# Side-chain changes in an antibody against urease subunit gamma

The binder, an antibody Fv, covers a stretch of helices and adjoining loops on urease subunit gamma from Jannaschia sp. This surface mixes aromatic and aliphatic side chains with charges of both signs. All structures and outcomes here are computed predictions, plausible but untested by experiment.

Target: MNLTPREKDKLLISLAAMVARGRLERGCKLNHPEAIALITDYVVEGARDGRAVADLMEAGAHVITADQCMDGIAAMIHDVQVEATFPDGTKLVTVHHPIR

Starting antibody: VH: QVQLQQSGPEDVKPGASVKISCKASGYQRRGYYWIFNWVKQSPGKGLEWLAHIRSYNGKLYNPSLKSRATLTVDKSSSTVYLELRSLTSEDSSVYYCARNDGFLSFTAMDYWGQGTTVTVSS VL: DIVMTQTPSSLPVSLGDQASISCRSSQSLLDENGINYLEWYLQKPGQSPKLLIYKASNRLSGVPDRFSGSGSGTDFTLKISRVEAEDLGIYYCFQLNDKDGTFGAGTKLELK

Predicted structure:
């Protein structure tokens, strides 16, 4: 498999997000890396769909809630920064206060 | 676009439970965040928000339900359920389901069901 | 809990009049991104509510341009520039935060 390190990282994020979704469906609370991965995957997929940066910044803060996460995770994560590929190029998306 | 079809009218006695359904059909964007809301309207009264369930099983309930409500989803049929327990005459109302797909705003309910009438009588 | 206060409760009009409906919240609806999470709905007799305005000022696709929403923070207004018969009904403002959702009590737009 001839993937760059960046391409491998994106696959790992997608897989981690799949695990996180499965855990939420079972009623498990997310840990720190699971919460990050799920928000990051949402932004990456939205960028591939051609959504605007401003829309993804807003919507990314409503993907998961504090009660879906283990105690302290919401307060620990102040923002999530995602370098995402849009149809017109690569852009930075920052989701502020991503877990509410 | 998305269409919401609710279950039919319910006539029940005080103390009983009722489970009403809301089935989503039509185009749904994969990977977008969605929220299904339940809204109550008593005869001659305004709208009261009751609860929502969001993608990945996030739930929020109006405290006025006093833990008498349970939201569930059947993903294979795209159907959301509201179960109300210990019904009283004050629960006689029209119950709407309403969805947002997260595309416009996480709070905007842009698709509404036709309503389900629940009548609680002796 | 956020309290949503709508005024007036009833607004009698003639067709072609301008109408203005106020909604005030007990707490600011403005988020850190400068977005006001306030919606306006219309419910016609015997029908489900329908979304008109989201994020305080954005018209939903298909809503006539005679409807406009404005305001920020705690004070919001829905205006109808020329009332038509199809505009009659009850208007509700709405907010949803991380604790609960709250509708205003409604404003009935009706003929004089």

Residues are numbered sequentially along each chain, not by an antibody convention. Each variant is compared with its parent, the best design up to that point.

## Heavy-chain Phe106Leu

Heavy-chain Phe106, in CDR-H3, rests against His62 on a target helix. Changing it to leucine is predicted to impair binding severely. The antibody no longer settles into a reliable position, perhaps because a smaller, branched side chain cannot replace a flat ring against histidine.

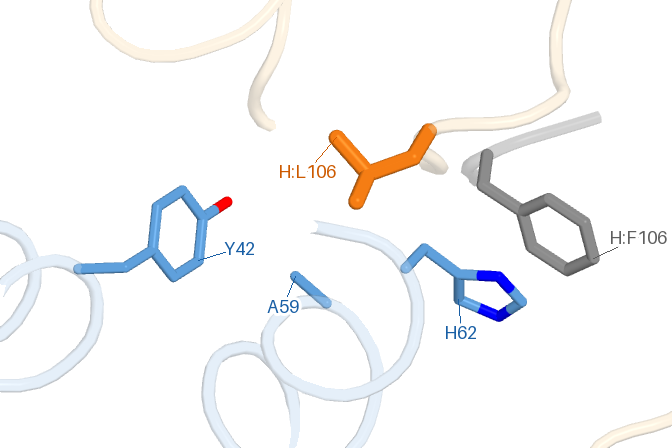
Heavy-chain Phe106Leu near target Tyr42, Ala59 and His62, with the old side chain gray, the new one orange and target residues blue. Throughout, dashed lines are the polar contacts of just the one model drawn; the text follows the consensus of the predictions, so the two can differ.

## Heavy-chain Phe106Tyr

Here the ring that meets target His62 acquires a hydroxyl. The change is predicted to be tolerated, without benefit, so the parent stays. Tyrosine keeps the contact but adds no hydrogen bond, suggesting that the ring does the work.

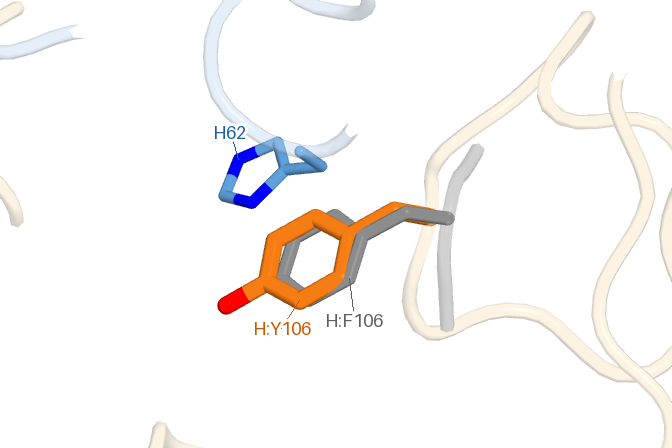
Heavy-chain Phe106Tyr beside target His62.

## Heavy-chain Tyr33Phe + Tyr56Asp + light-chain Ile35Thr

Heavy-chain Tyr33 (CDR-H1) contacts target Tyr42, His62 and Val63. Heavy-chain Tyr56 (CDR-H2) lies against target Arg21, Leu24, Leu38 and Val63, with a backbone hydrogen bond to Gln68. Light-chain Ile35 (CDR-L1) touches target Glu58.

The calculation strongly disfavors the combination, and no dependable binding arrangement emerges. Placing a charged aspartate among largely nonpolar neighbors is a plausible cause, but the three effects cannot be separated.

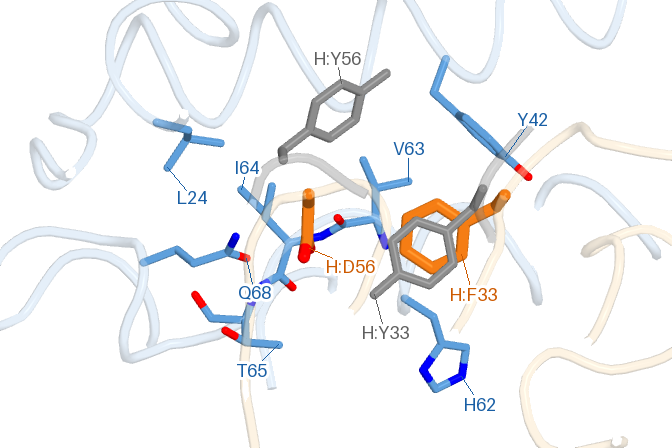
Heavy-chain Tyr56Asp and Tyr33Phe, laid onto the parent's pose, near target Leu24, Tyr42, His62, Val63 and Gln68.

## Heavy-chain Phe106Trp

The phenyl ring against target His62 becomes a larger indole. This is predicted to improve binding, and the variant becomes the parent.

Tryptophan keeps the contact and adds a hydrogen bond to His62. An aromatic face with its own donor apparently outweighs packing lost at target Leu24, Glu58 and His97.

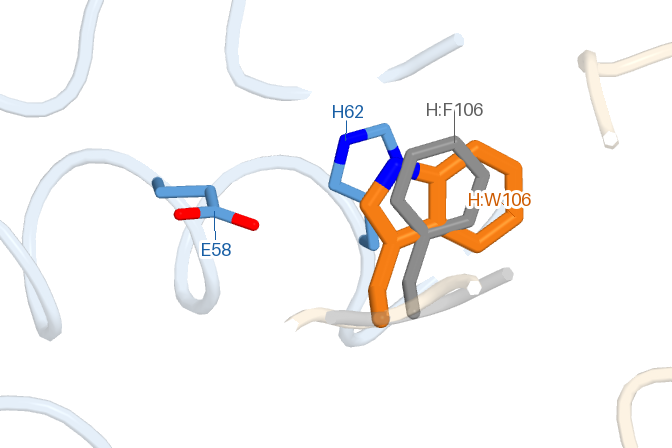
Heavy-chain Phe106Trp with target Glu58 and His62.

## Heavy-chain Tyr33His + Arg54Lys + Tyr56Leu

In this parent, heavy-chain Tyr33 and Arg54 both hydrogen-bond to the target His62 backbone. Tyr33 also contacts target Tyr42, His62 and Val63, while heavy-chain Tyr56 meets Arg21, Leu38 and Val63. Predicted binding is essentially unchanged, and the parent is kept.

On the heavy chain, His33 touches only target Tyr42, Lys54 preserves the hydrogen bond, and Leu56 meets target Arg21 and Leu24 while retaining the backbone bond to Gln68. New contacts elsewhere, with target Arg51 and Glu58, may offset the losses.

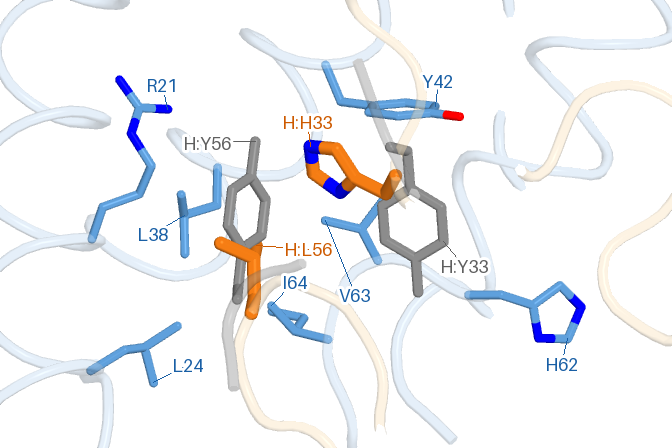
Heavy-chain Tyr56Leu and Tyr33His near target Arg21, Leu24, Leu38, Tyr42, His62 and Val63.

## Heavy-chain Tyr32Arg

Heavy-chain Tyr32, in CDR-H1, has no lasting contact with the target. Arginine here is predicted to be advantageous and joins the parent.

It lies along target Glu45 and forms salt bridges with both Glu45 and Asp41. Reaching these acids probably more than pays for approaching the target's positively charged Arg21.

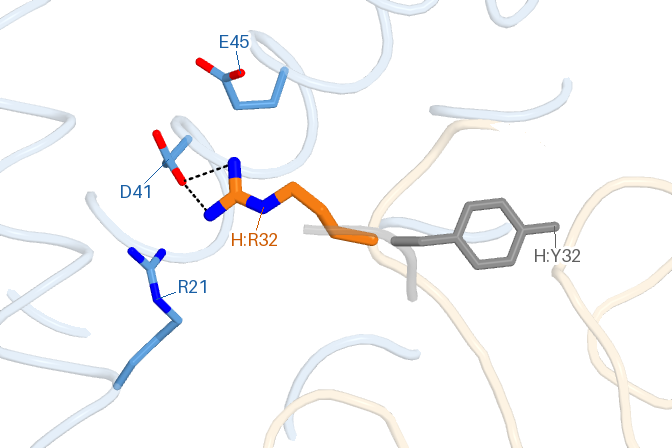
Heavy-chain Tyr32Arg with target Arg21, Asp41 and Glu45.

## Heavy-chain Gly102Glu

Heavy-chain Gly102, in CDR-H3, offers only a backbone hydrogen bond to Arg51 in a target loop. The calculation favors glutamate, giving a new parent.

The added side chain forms a salt bridge with Arg51 and both leans on and hydrogen-bonds to target Tyr42. One carboxylate thus finds two suitable partners, which likely explains the gain. Heavy-chain Arg32 also picks up a salt bridge with target Asp49.

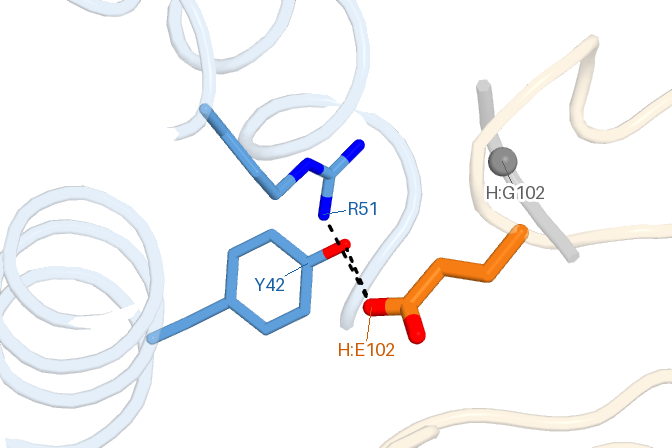
Heavy-chain Gly102Glu with target Tyr42 and Arg51.

## Heavy-chain Lys59Arg

Heavy-chain Lys59, in CDR-H2, does not consistently reach the target. Arginine is predicted to make little difference and is not adopted. It only grazes target Asp67, seemingly too peripheral to matter, while gains and losses elsewhere appear to cancel.

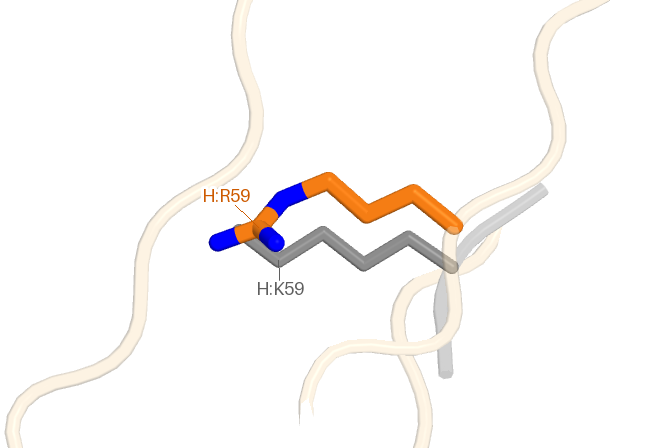
Heavy-chain Lys59Arg, with no target residue close enough to draw.

## Heavy-chain Tyr33Phe + Phe103Trp + light-chain Leu29Ile

Heavy-chain Tyr33 now touches target Val63 and hydrogen-bonds to the backbone of His62 and Val63. Heavy-chain Phe103 (CDR-H3) lies against target Arg51, and light-chain Leu29 (CDR-L1) has no stable partner. Together the changes are predicted to improve binding, and all three enter the parent.

Heavy-chain Phe33 gives up the hydrogen bonds but contacts target Tyr42 and Val63. Heavy-chain Trp103 spans target Asp49 and Arg51, while light-chain Ile29 remains unengaged. A broader ring beside arginine could help, though this variant cannot assign credit.

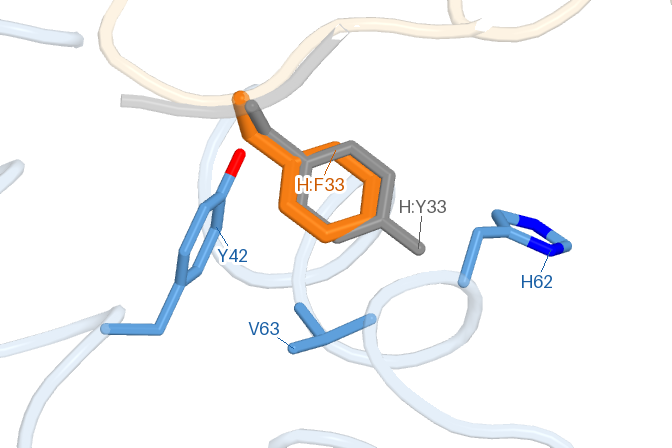
Heavy-chain Tyr33Phe with target Tyr42, His62 and Val63.

## Heavy-chain Asn57Arg

Heavy-chain Asn57, in CDR-H2, only brushes target Leu24 and Gln68. Arginine is predicted to be highly damaging and is discarded.

It contacts target Val63 and makes a backbone hydrogen bond to Gln68, but the antibody shifts. Heavy-chain Phe33 leaves Val63, Glu102 loses its packing against target Arg51, and Arg32 trades target Asp49 for Asp41. The long side chain may fit only by displacing better interactions.

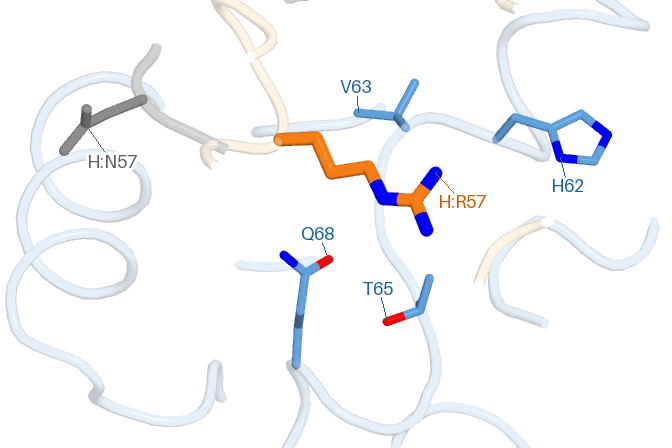
Heavy-chain Asn57Arg, with the parent laid onto the new pose, near target His62, Val63, Thr65 and Gln68.

## Light-chain Glu32Leu

Light-chain Glu32, in CDR-L1, touches and hydrogen-bonds to His97 in a target loop. The calculation is indifferent to leucine, so the parent stands.

Leucine loses the hydrogen bond but nestles against target His97 and Arg100, and light-chain Asp31 gains a salt bridge with Arg100. The exchange appears roughly even.

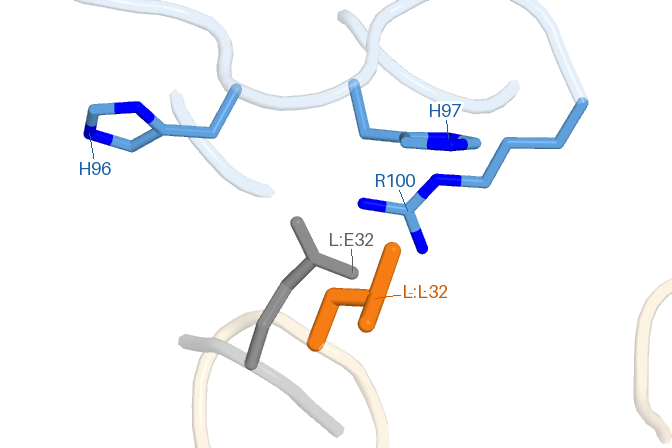
Light-chain Glu32Leu with target His96, His97 and Arg100.

## Heavy-chain Gly31Phe + Phe33Leu + light-chain Glu32Leu

Heavy-chain Gly31 has no regular target contact, heavy-chain Phe33 meets target Tyr42 and Val63, and light-chain Glu32 engages target His97. This set is predicted to impair binding and is dropped.

Heavy-chain Phe31 finds no partner, and Leu33 keeps both contacts. Light-chain Leu32 behaves as it did alone, which points toward the heavy-chain pair. They may disturb CDR-H1, since Arg32 between them switches from target Asp49 to Asp41 and nears Arg21.

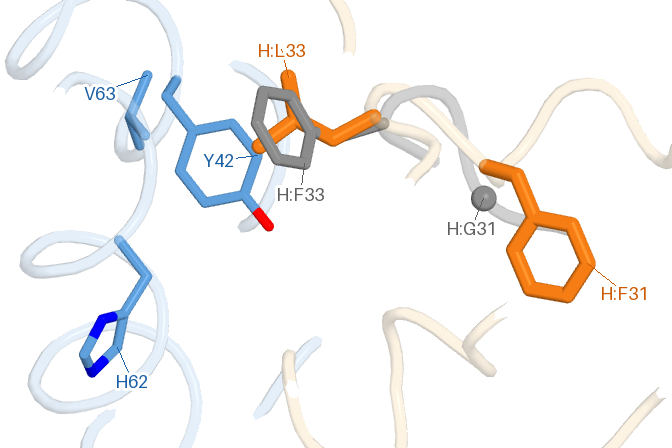
Heavy-chain Phe33Leu and Gly31Phe near target Tyr42, His62 and Val63.

## Heavy-chain Glu102Arg

This change reverses the charge of heavy-chain Glu102, which engages target Tyr42 and Arg51. The calculation disfavors it, and glutamate stays.

The arginine holds no lasting target contact, probably because Arg51 repels it. Heavy-chain Arg32 and Trp103 also lose target Asp49.

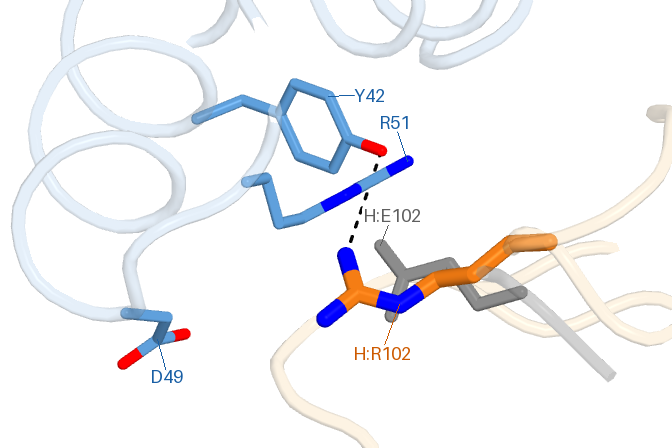
Heavy-chain Glu102Arg with target Tyr42, Asp49 and Arg51.

## Heavy-chain Phe33Tyr

Heavy-chain Phe33, against target Tyr42 and Val63, regains its original hydroxyl. The predicted effect is neutral, leaving the parent unchanged.

Tyrosine keeps both contacts and hydrogen-bonds to the Val63 backbone, perhaps merely replacing a bond to water. The earlier three-change gain therefore probably came from heavy-chain Phe103Trp or light-chain Leu29Ile, of which only the former contacts the target.

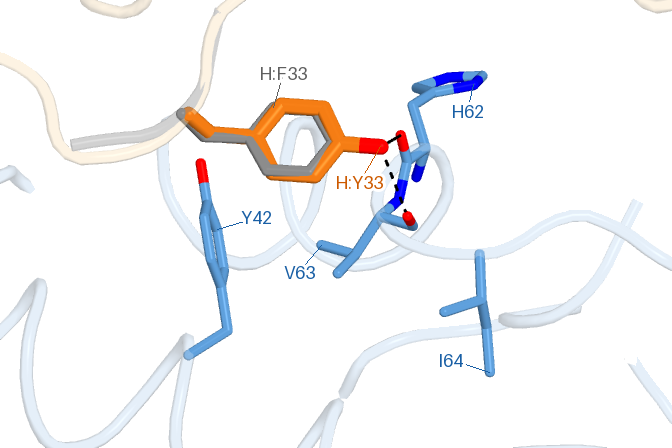
Heavy-chain Phe33Tyr with target Tyr42, His62, Val63 and Ile64.

## Heavy-chain Arg30Glu + Trp103Asp + light-chain Asp98Glu

Heavy-chain Arg30 has no steady partner, heavy-chain Trp103 covers target Asp49 and Arg51, and light-chain Asp98 (CDR-L3) touches target Arg100. The combination is predicted to be damaging and is set aside.

Heavy-chain Glu30 stays unengaged, and light-chain Glu98 keeps the Arg100 contact. Heavy-chain Asp103 forms a salt bridge with Arg51, but the ring's packing disappears, as does the bridge from heavy-chain Arg32 to Asp49. Losing the ring is a likely cause, though it is not isolated.

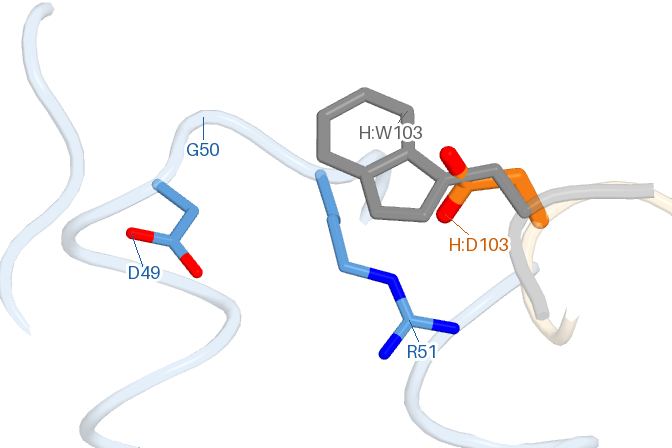
Heavy-chain Trp103Asp with target Asp49, Gly50 and Arg51.

## The resulting design

The best design carries heavy-chain Tyr32Arg + Tyr33Phe + Gly102Glu + Phe103Trp + Phe106Trp and light-chain Leu29Ile. Its interface is modelled with confidence, and it is predicted to bind far better than the starting antibody.

Its sequence: VH: QVQLQQSGPEDVKPGASVKISCKASGYQRRGRFWIFNWVKQSPGKGLEWLAHIRSYNGKLYNPSLKSRATLTVDKSSSTVYLELRSLTSEDSSVYYCARNDEWLSWTAMDYWGQGTTVTVSS VL: DIVMTQTPSSLPVSLGDQASISCRSSQSILDENGINYLEWYLQKPGQSPKLLIYKASNRLSGVPDRFSGSGSGTDFTLKISRVEAEDLGIYYCFQLNDKDGTFGAGTKLELK

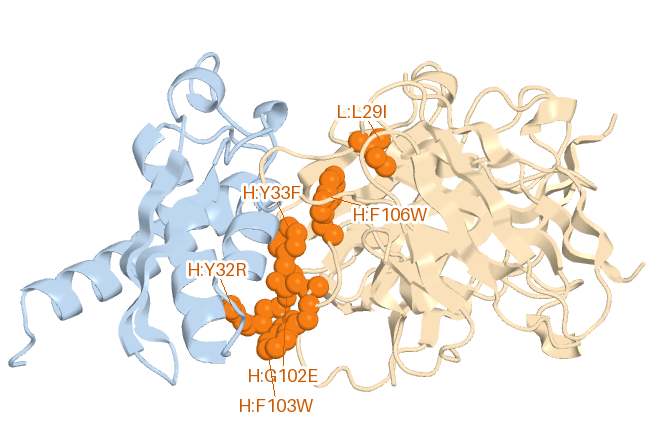
The whole final complex, with the target pale blue, the binder pale orange and side chains that differ from the start as orange spheres.

## What this target wants from a binder

The predictions favor an aromatic residue at heavy-chain 106 against target His62, preferably tryptophan. They also favor complementary charges: heavy-chain Arg32 by target Glu45 and Asp49, and heavy-chain Glu102 by target Arg51 and Tyr42. Tryptophan at heavy-chain 103 appears to suit Asp49 and Arg51, although it was never tested alone.

Phenylalanine and tyrosine serve equally at heavy-chain 33, against target Tyr42 and Val63. Heavy-chain 56 seems to suit a bulky, uncharged side chain. On the light chain, position 32 accepts glutamate or leucine, while Ile35, Tyr37 and Lys55 gather around target Glu58.

The calculations argue against leucine at heavy-chain 106 and arginine at heavy-chain 57 or 102. Aspartate at heavy-chain 56 or 103 is also suspect, though only on the evidence of combined changes.